# Substitutions in a minibinder against an Actinomycetota hemolysin

The surface of the Actinomycetota hemolysin covered by this minibinder comprises a segment near the N terminus, a central loop and helix, and a helical stretch near the C terminus. It mixes aromatic and small nonpolar side chains with several arginines. The 81-residue binder meets it mainly through a four-stranded sheet. All structures and effects described here are computed, and none is measured experimentally.

Target sequence: MGKTATQARYSVAVADDADTVRAAQRLRNEVFGLDRPGGLDIDPFDEFCDHIVVRATDSGEVVGTYRLLPPGRTDRLYSEGEFDLGALRGVRADVVEAGRSCVHPAHRSGAVITLLWGALARYVLLSGHRWLAGSASVSLADGPDLATTACTRAAEHLSPPELRVRPYQPWTPPGPPSCQPPLPPLLQGYLRLGAWVCGPPAHDPDFGTADLFVLLSMDRVHPRYLEFFLAARG

Starting binder sequence: SEEQFERDAARIKEVMTKLLSGIEGEPYIIQDGDDDDGENPYRQYEFRYKNKDTKTLLTKIVRLYPDGSVEIVEFYEEELN

Each mutant is made from and compared with the current lead, initially the starting binder. Substitutions always refer to the binder.

## Strand 4, strand 2 and the tail

Glu77→Tyr, in strand 4, shifts predicted binding sharply downward. The glutamate forms a salt bridge with target Arg9, and its backbone hydrogen-bonds to the backbones of target Ala8 and Tyr10. With tyrosine, the binder cannot be placed reliably. Lost charge or added bulk may disturb this pairing, and Glu77 stays.

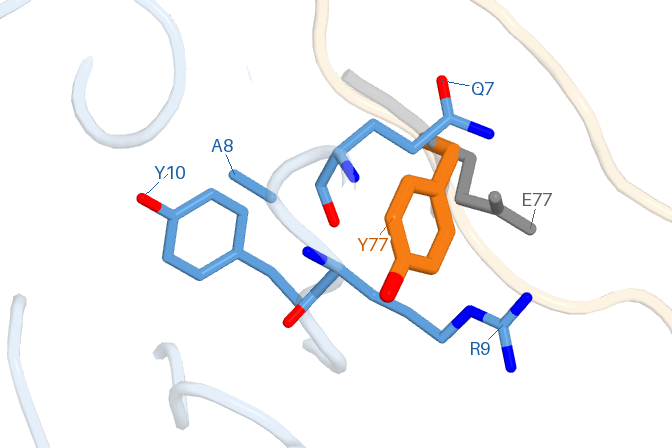
Glu77→Tyr is overlaid on the earlier pose, with the old side chain gray, the new one orange and target Gln7, Ala8, Arg9 and Tyr10 blue. Only one of the repeated predictions is pictured each time, with dashes for its possible hydrogen bonds; the discussion ignores those that don't recur across predictions.

For the Lys50→Phe/Asn81→Trp mutant, predicted affinity falls steeply. In the current lead, Lys50 of strand 2 rests against target Ala232, and the terminal Asn81 grazes target Arg233. The mutant yields no dependable complex and is set aside. This comparison alone cannot assign the loss to either aromatic residue.

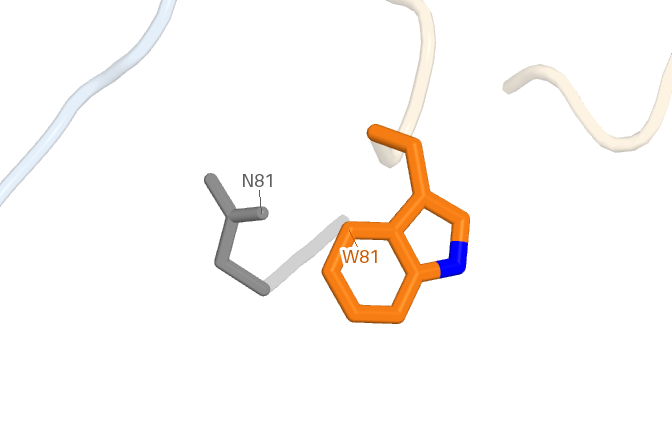
Asn81→Trp is overlaid on the earlier pose, with no target residue near enough to be drawn.

In the Asn81→Trp single mutant, modelled recognition of the target is essentially unchanged. Tryptophan lies against target Arg233 and packing is added elsewhere, but binder Glu77 and Glu79 lose their backbone pairing with target Ala8 and Tyr10. These changes may cancel, and the substitution is not kept. Its neutrality suggests that the preceding loss involves Lys50→Phe, alone or in combination.

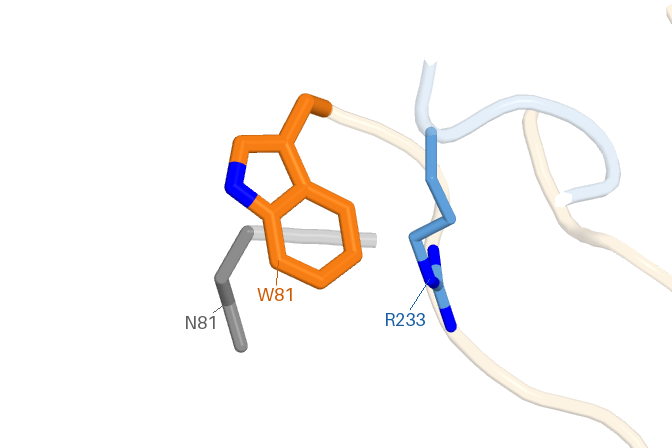
Asn81→Trp is shown beside target Arg233, with the old binder overlaid on the new pose.

Glu46→Ala/Asn81→Asp moves predicted binding upward. Ala46, in strand 2, contacts target Phe228 as the glutamate does, while Asp81 only brushes target Ala232 and Arg233. The binder shifts, bringing its Ile30 against target Phe229 and its Gln31 against target Arg192. Binder Asp32 trades a salt bridge with that arginine for a hydrogen bond to target Thr114, and backbone hydrogen bonds to target Tyr225 and Ala8 are lost. A small nonpolar residue may suit the phenyl ring, and an acidic tail the nearby arginine, but neither effect is isolated. This mutant becomes the current lead.

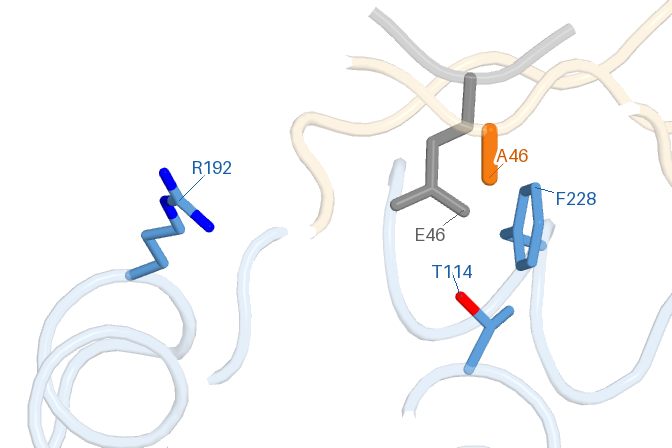
Glu46→Ala is shown with target Thr114, Arg192 and Phe228.

## The central face of the sheet

For the Arg48→Ser mutant, computed affinity drops far below that of the current lead. Arg48, in strand 2, lies against target Phe228 and hydrogen-bonds to its backbone, although it also sits near the like charge of target Arg122. Serine gives no reliable binding mode and is not kept. A short polar side chain may be a poor partner for the phenyl ring.

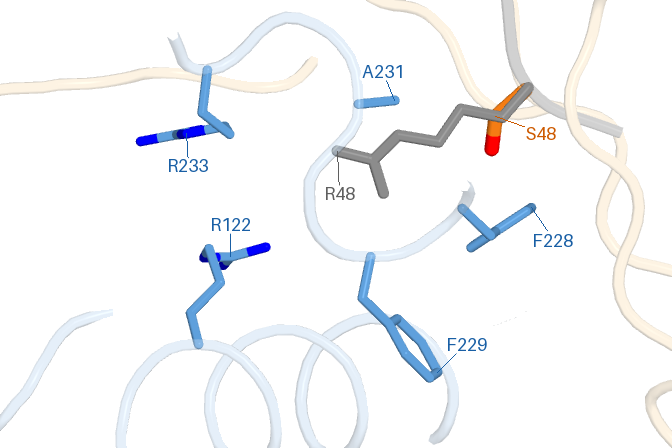
Arg48→Ser is overlaid on the earlier pose near target Arg122, Phe228 and Phe229.

In the Ala46→Glu/Tyr76→His mutant, predicted recognition is much poorer. Binder Ala46 touches target Phe228, and Tyr76 of strand 4 covers target Ala111, Thr114 and Leu115. The mutant has no well-defined placement and is dropped. Because the starting binder accommodates Glu46, suspicion falls on the smaller, more polar histidine, but the substitutions are not separated here.

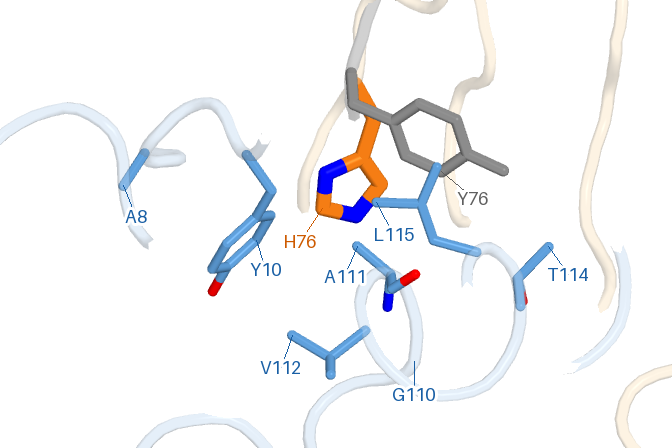
Tyr76→His is overlaid on the earlier pose near target Ala111, Thr114 and Leu115.

Arg48→Tyr sends predicted binding steeply downward. No trustworthy complex emerges to show what replaces the arginine's contacts with target Phe228. A rigid ring may fit poorly where a flexible chain can bend, and the current lead stands.

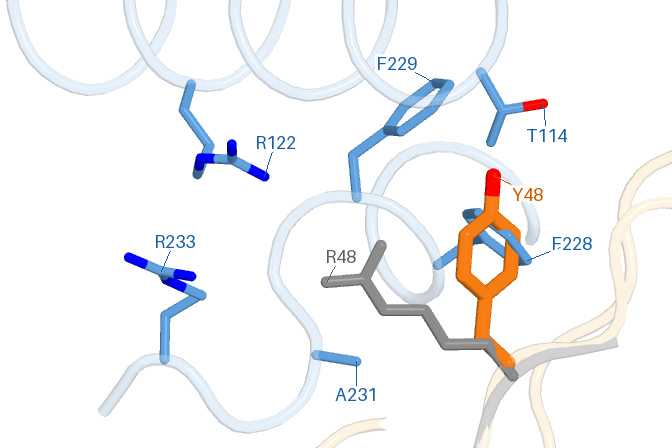
Arg48→Tyr is overlaid on the earlier pose near target Thr114, Arg122 and Phe228.

For the Arg48→Trp mutant, expected affinity falls sharply. The arginine's contacts with target Phe228 again give way to an uncertain placement, and the mutant is discarded. Bulk could explain the tyrosine and tryptophan results but not that of serine, so excess size cannot be the whole explanation.

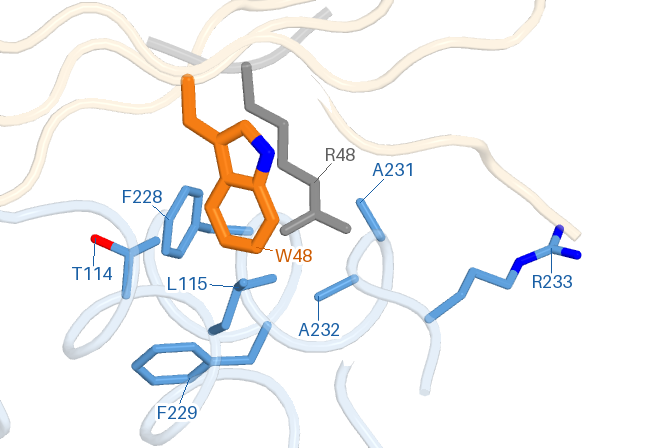
Arg48→Trp is shown with target Thr114, Leu115, Phe228 and Phe229.

## Strands 3 and 4 and their surroundings

In the Glu74→Asp mutant, modelled recognition is better. Both acids, on strand 4, hydrogen-bond to the backbone of target Gly110 and Ala111 at the start of a helix, a favorable site for negative charge. Aspartate gives up hydrogen bonds to target Tyr10 and Ser109 but gains a salt bridge with target Arg9, which binder Phe75 now also engages through packing and a backbone hydrogen bond. The shorter side chain may seat the strand more closely, outweighing contacts lost elsewhere. Asp74 is carried forward.

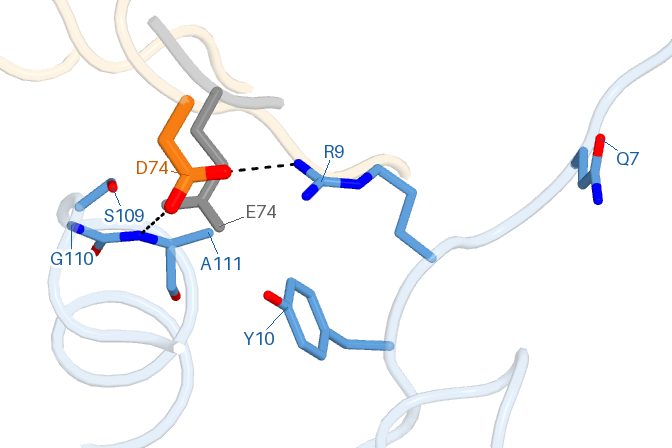
Glu74→Asp is shown with target Arg9, Ser109, Gly110 and Ala111.

Asp35→Leu/Leu57→Met moves predicted binding in no clear direction. In strand 1, Leu35 leans on target Arg192, which the aspartate scarcely reaches. In strand 3, Met57 keeps the leucine's contact with target Ala232 and extends to Ala231, while binder Lys50 loses its contact with Ala232. The extra packing brings no evident net benefit, and neither substitution is kept.

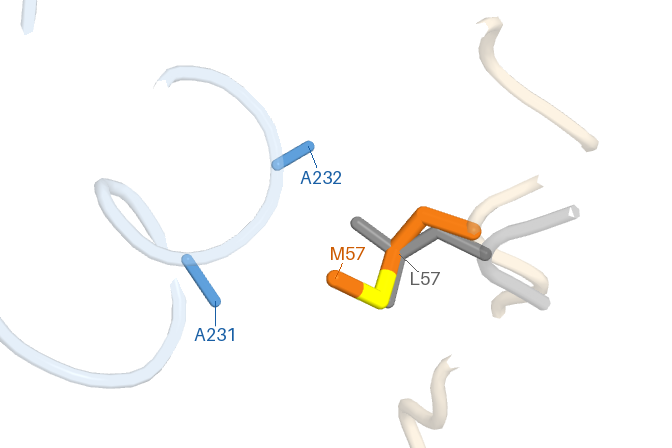
Leu57→Met is shown with target Ala231 and Ala232.

For the Glu77→Phe mutant, predicted affinity falls greatly. No reliable complex is obtained, and glutamate is retained. In the current lead, Glu77 simply rests against target Thr6 and Ala8, so a lost salt bridge cannot explain both this result and that of tyrosine. Poor tolerance of an aromatic ring here would fit both.

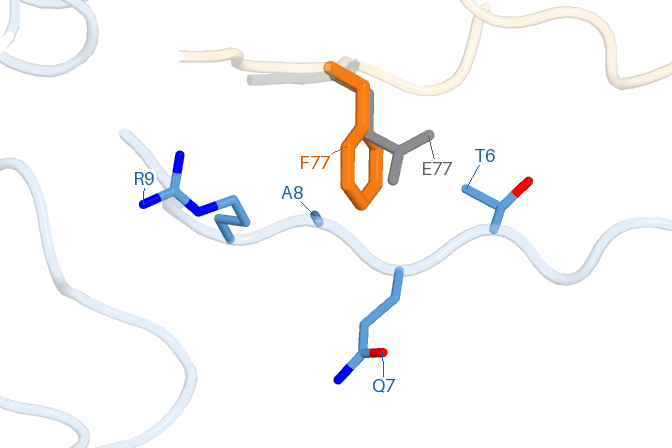
Glu77→Phe is overlaid on the earlier pose beside target Thr6, Gln7, Ala8 and Arg9.

## Positions facing the target's helices

In the Arg48→Ala mutant, computed recognition improves. Alanine loses the hydrogen bond to target Phe228 but still touches that residue. Binder Leu57 gains contact with target Ala231, and binder Glu78 and Leu80 with target Ala232, although binder Lys50 loses its packing and Phe75 its backbone hydrogen bond. A methyl group may allow close approach without the bulk of an aromatic ring or the polarity of serine. The contacts do not fully explain so large a contrast with serine, which is also tested in a lead lacking Asp74. Ala48 joins the current lead.

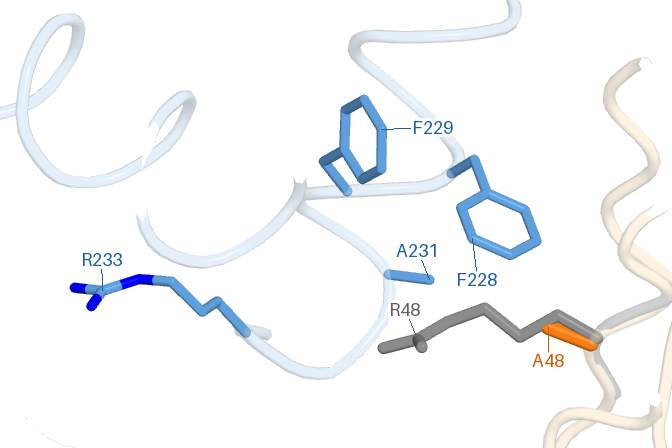
Arg48→Ala is shown with target Phe228, Phe229, Ala231 and Arg233.

Gly33→Arg/Thr59→Ile drives predicted binding far downward. The backbone of Gly33, in strand 1, hydrogen-bonds to target Arg192, and Thr59, in strand 3, contacts target Phe228. The mutant cannot be positioned with confidence and is dropped. Repulsion between the arginines and crowding at the phenyl ring are both plausible, but cannot be told apart.

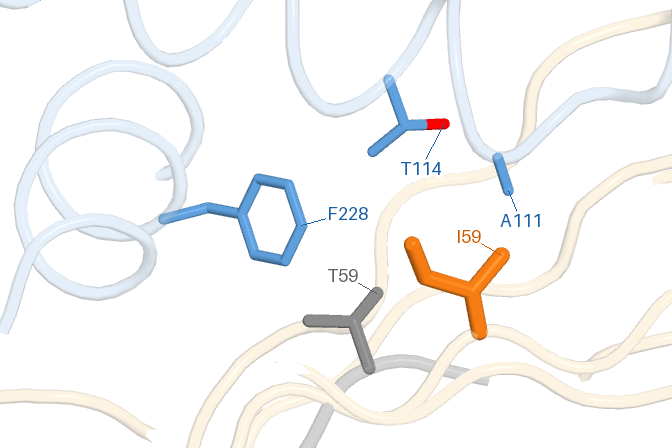
Thr59→Ile is shown with target Ala111, Thr114 and Phe228.

For the Gly33→Asp mutant, expected affinity stays about level. The backbone hydrogen bond to target Arg192 persists, so it does not require glycine. Binder Asp35 reaches target Pro182, and binder Asp36 contacts target Gln188 and forms a salt bridge with Arg192, while binder Glu78 leaves target Ala232. The cost of desolvating the acids may offset their new contacts. Gly33 remains.

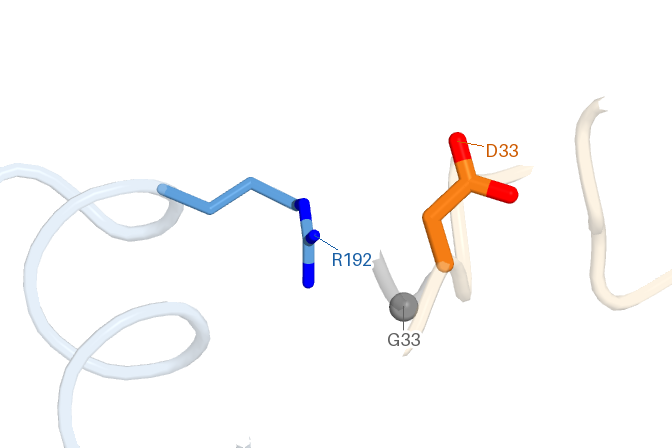
Gly33→Asp is shown with target Arg192.

In the Phe5→Val mutant, predicted recognition is essentially intact. Phe5, on the binder's helix, lies against target Arg224, whereas valine hardly reaches it. This packing therefore appears to contribute little. The current lead keeps phenylalanine.

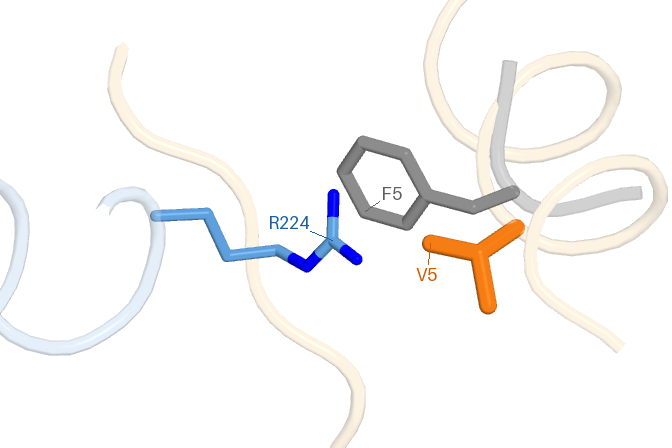
Phe5→Val is shown with target Arg224.

Asp32→Ile, in strand 1, shifts predicted binding upward. The aspartate's hydrogen bond to target Thr114 is replaced by packing against target Trp117. Binder Asp34 gains a salt bridge with target Arg192, and binder Gln44 and Phe75 regain hydrogen bonds to target Ser109 and Arg9, respectively. Binder Gly33 loses its bond to target Arg192, and binder Glu77 its contact with target Ala8. Isoleucine favors strands and offers the indole a nonpolar surface, either of which may explain the gain. Ile32 is carried forward.

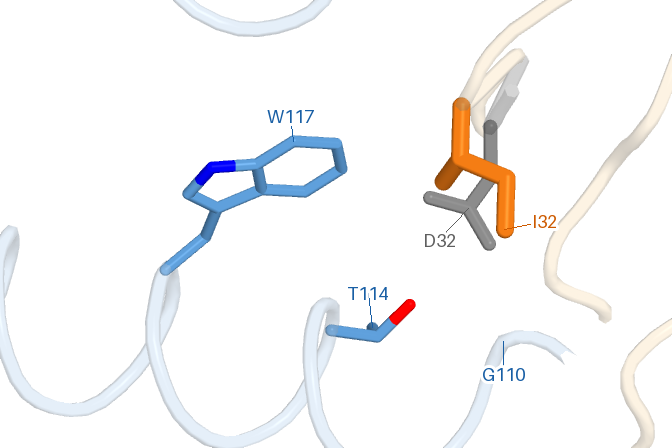
Asp32→Ile is shown with target Gly110, Thr114 and Trp117.

For the Gln31→Ile mutant, computed affinity remains close to that of the current lead. Isoleucine preserves this strand 1 position's packing against target Arg192 and its backbone hydrogen bond to target Tyr225. The side-chain hydrogen bond to Arg192 is lost and appears dispensable. The substitution is not adopted.

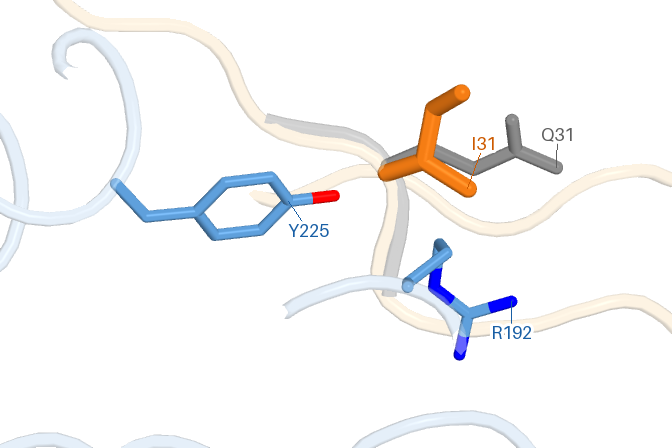
Gln31→Ile is shown with target Arg192 and Tyr225.

## The interface as a whole

The best design overall carries Asp32→Ile/Glu46→Ala/Arg48→Ala/Glu74→Asp/Asn81→Asp. Its predicted binding is far better than that of the starting binder, and its interface is modelled with confidence.

Final binder sequence: SEEQFERDAARIKEVMTKLLSGIEGEPYIIQIGDDDDGENPYRQYAFAYKNKDTKTLLTKIVRLYPDGSVEIVDFYEEELD

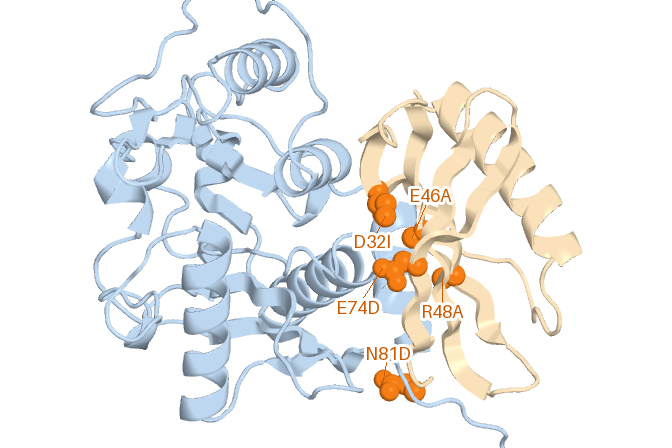
The final complex is shown with the target pale blue, the binder pale orange and the side chains that differ from the start as orange spheres.

The predictions favor a largely nonpolar sheet face around target Phe228, formed by binder Tyr28, Ile30, Ala46 and Ala48. Alanine is the best residue tested at position 48, whereas the gain with Ala46 is seen only together with Asp81. They also favor a branched nonpolar residue at binder position 32 against target Trp117, and a short acid at position 74 between target Arg9 and the backbone of Gly110 and Ala111. Binder Tyr76 covers the adjoining target helix and is probably worth preserving.

The predictions disfavor aromatic residues at binder positions 48 and 77, and serine at 48. Lys50→Phe, Tyr76→His, Gly33→Arg and Thr59→Ile warrant caution, although each is tested only in a pair. Extra packing at binder positions 35, 57 and 81 brings no clear predicted benefit, so the fit and polarity of central side chains appear to matter more than additional contacts at the rim.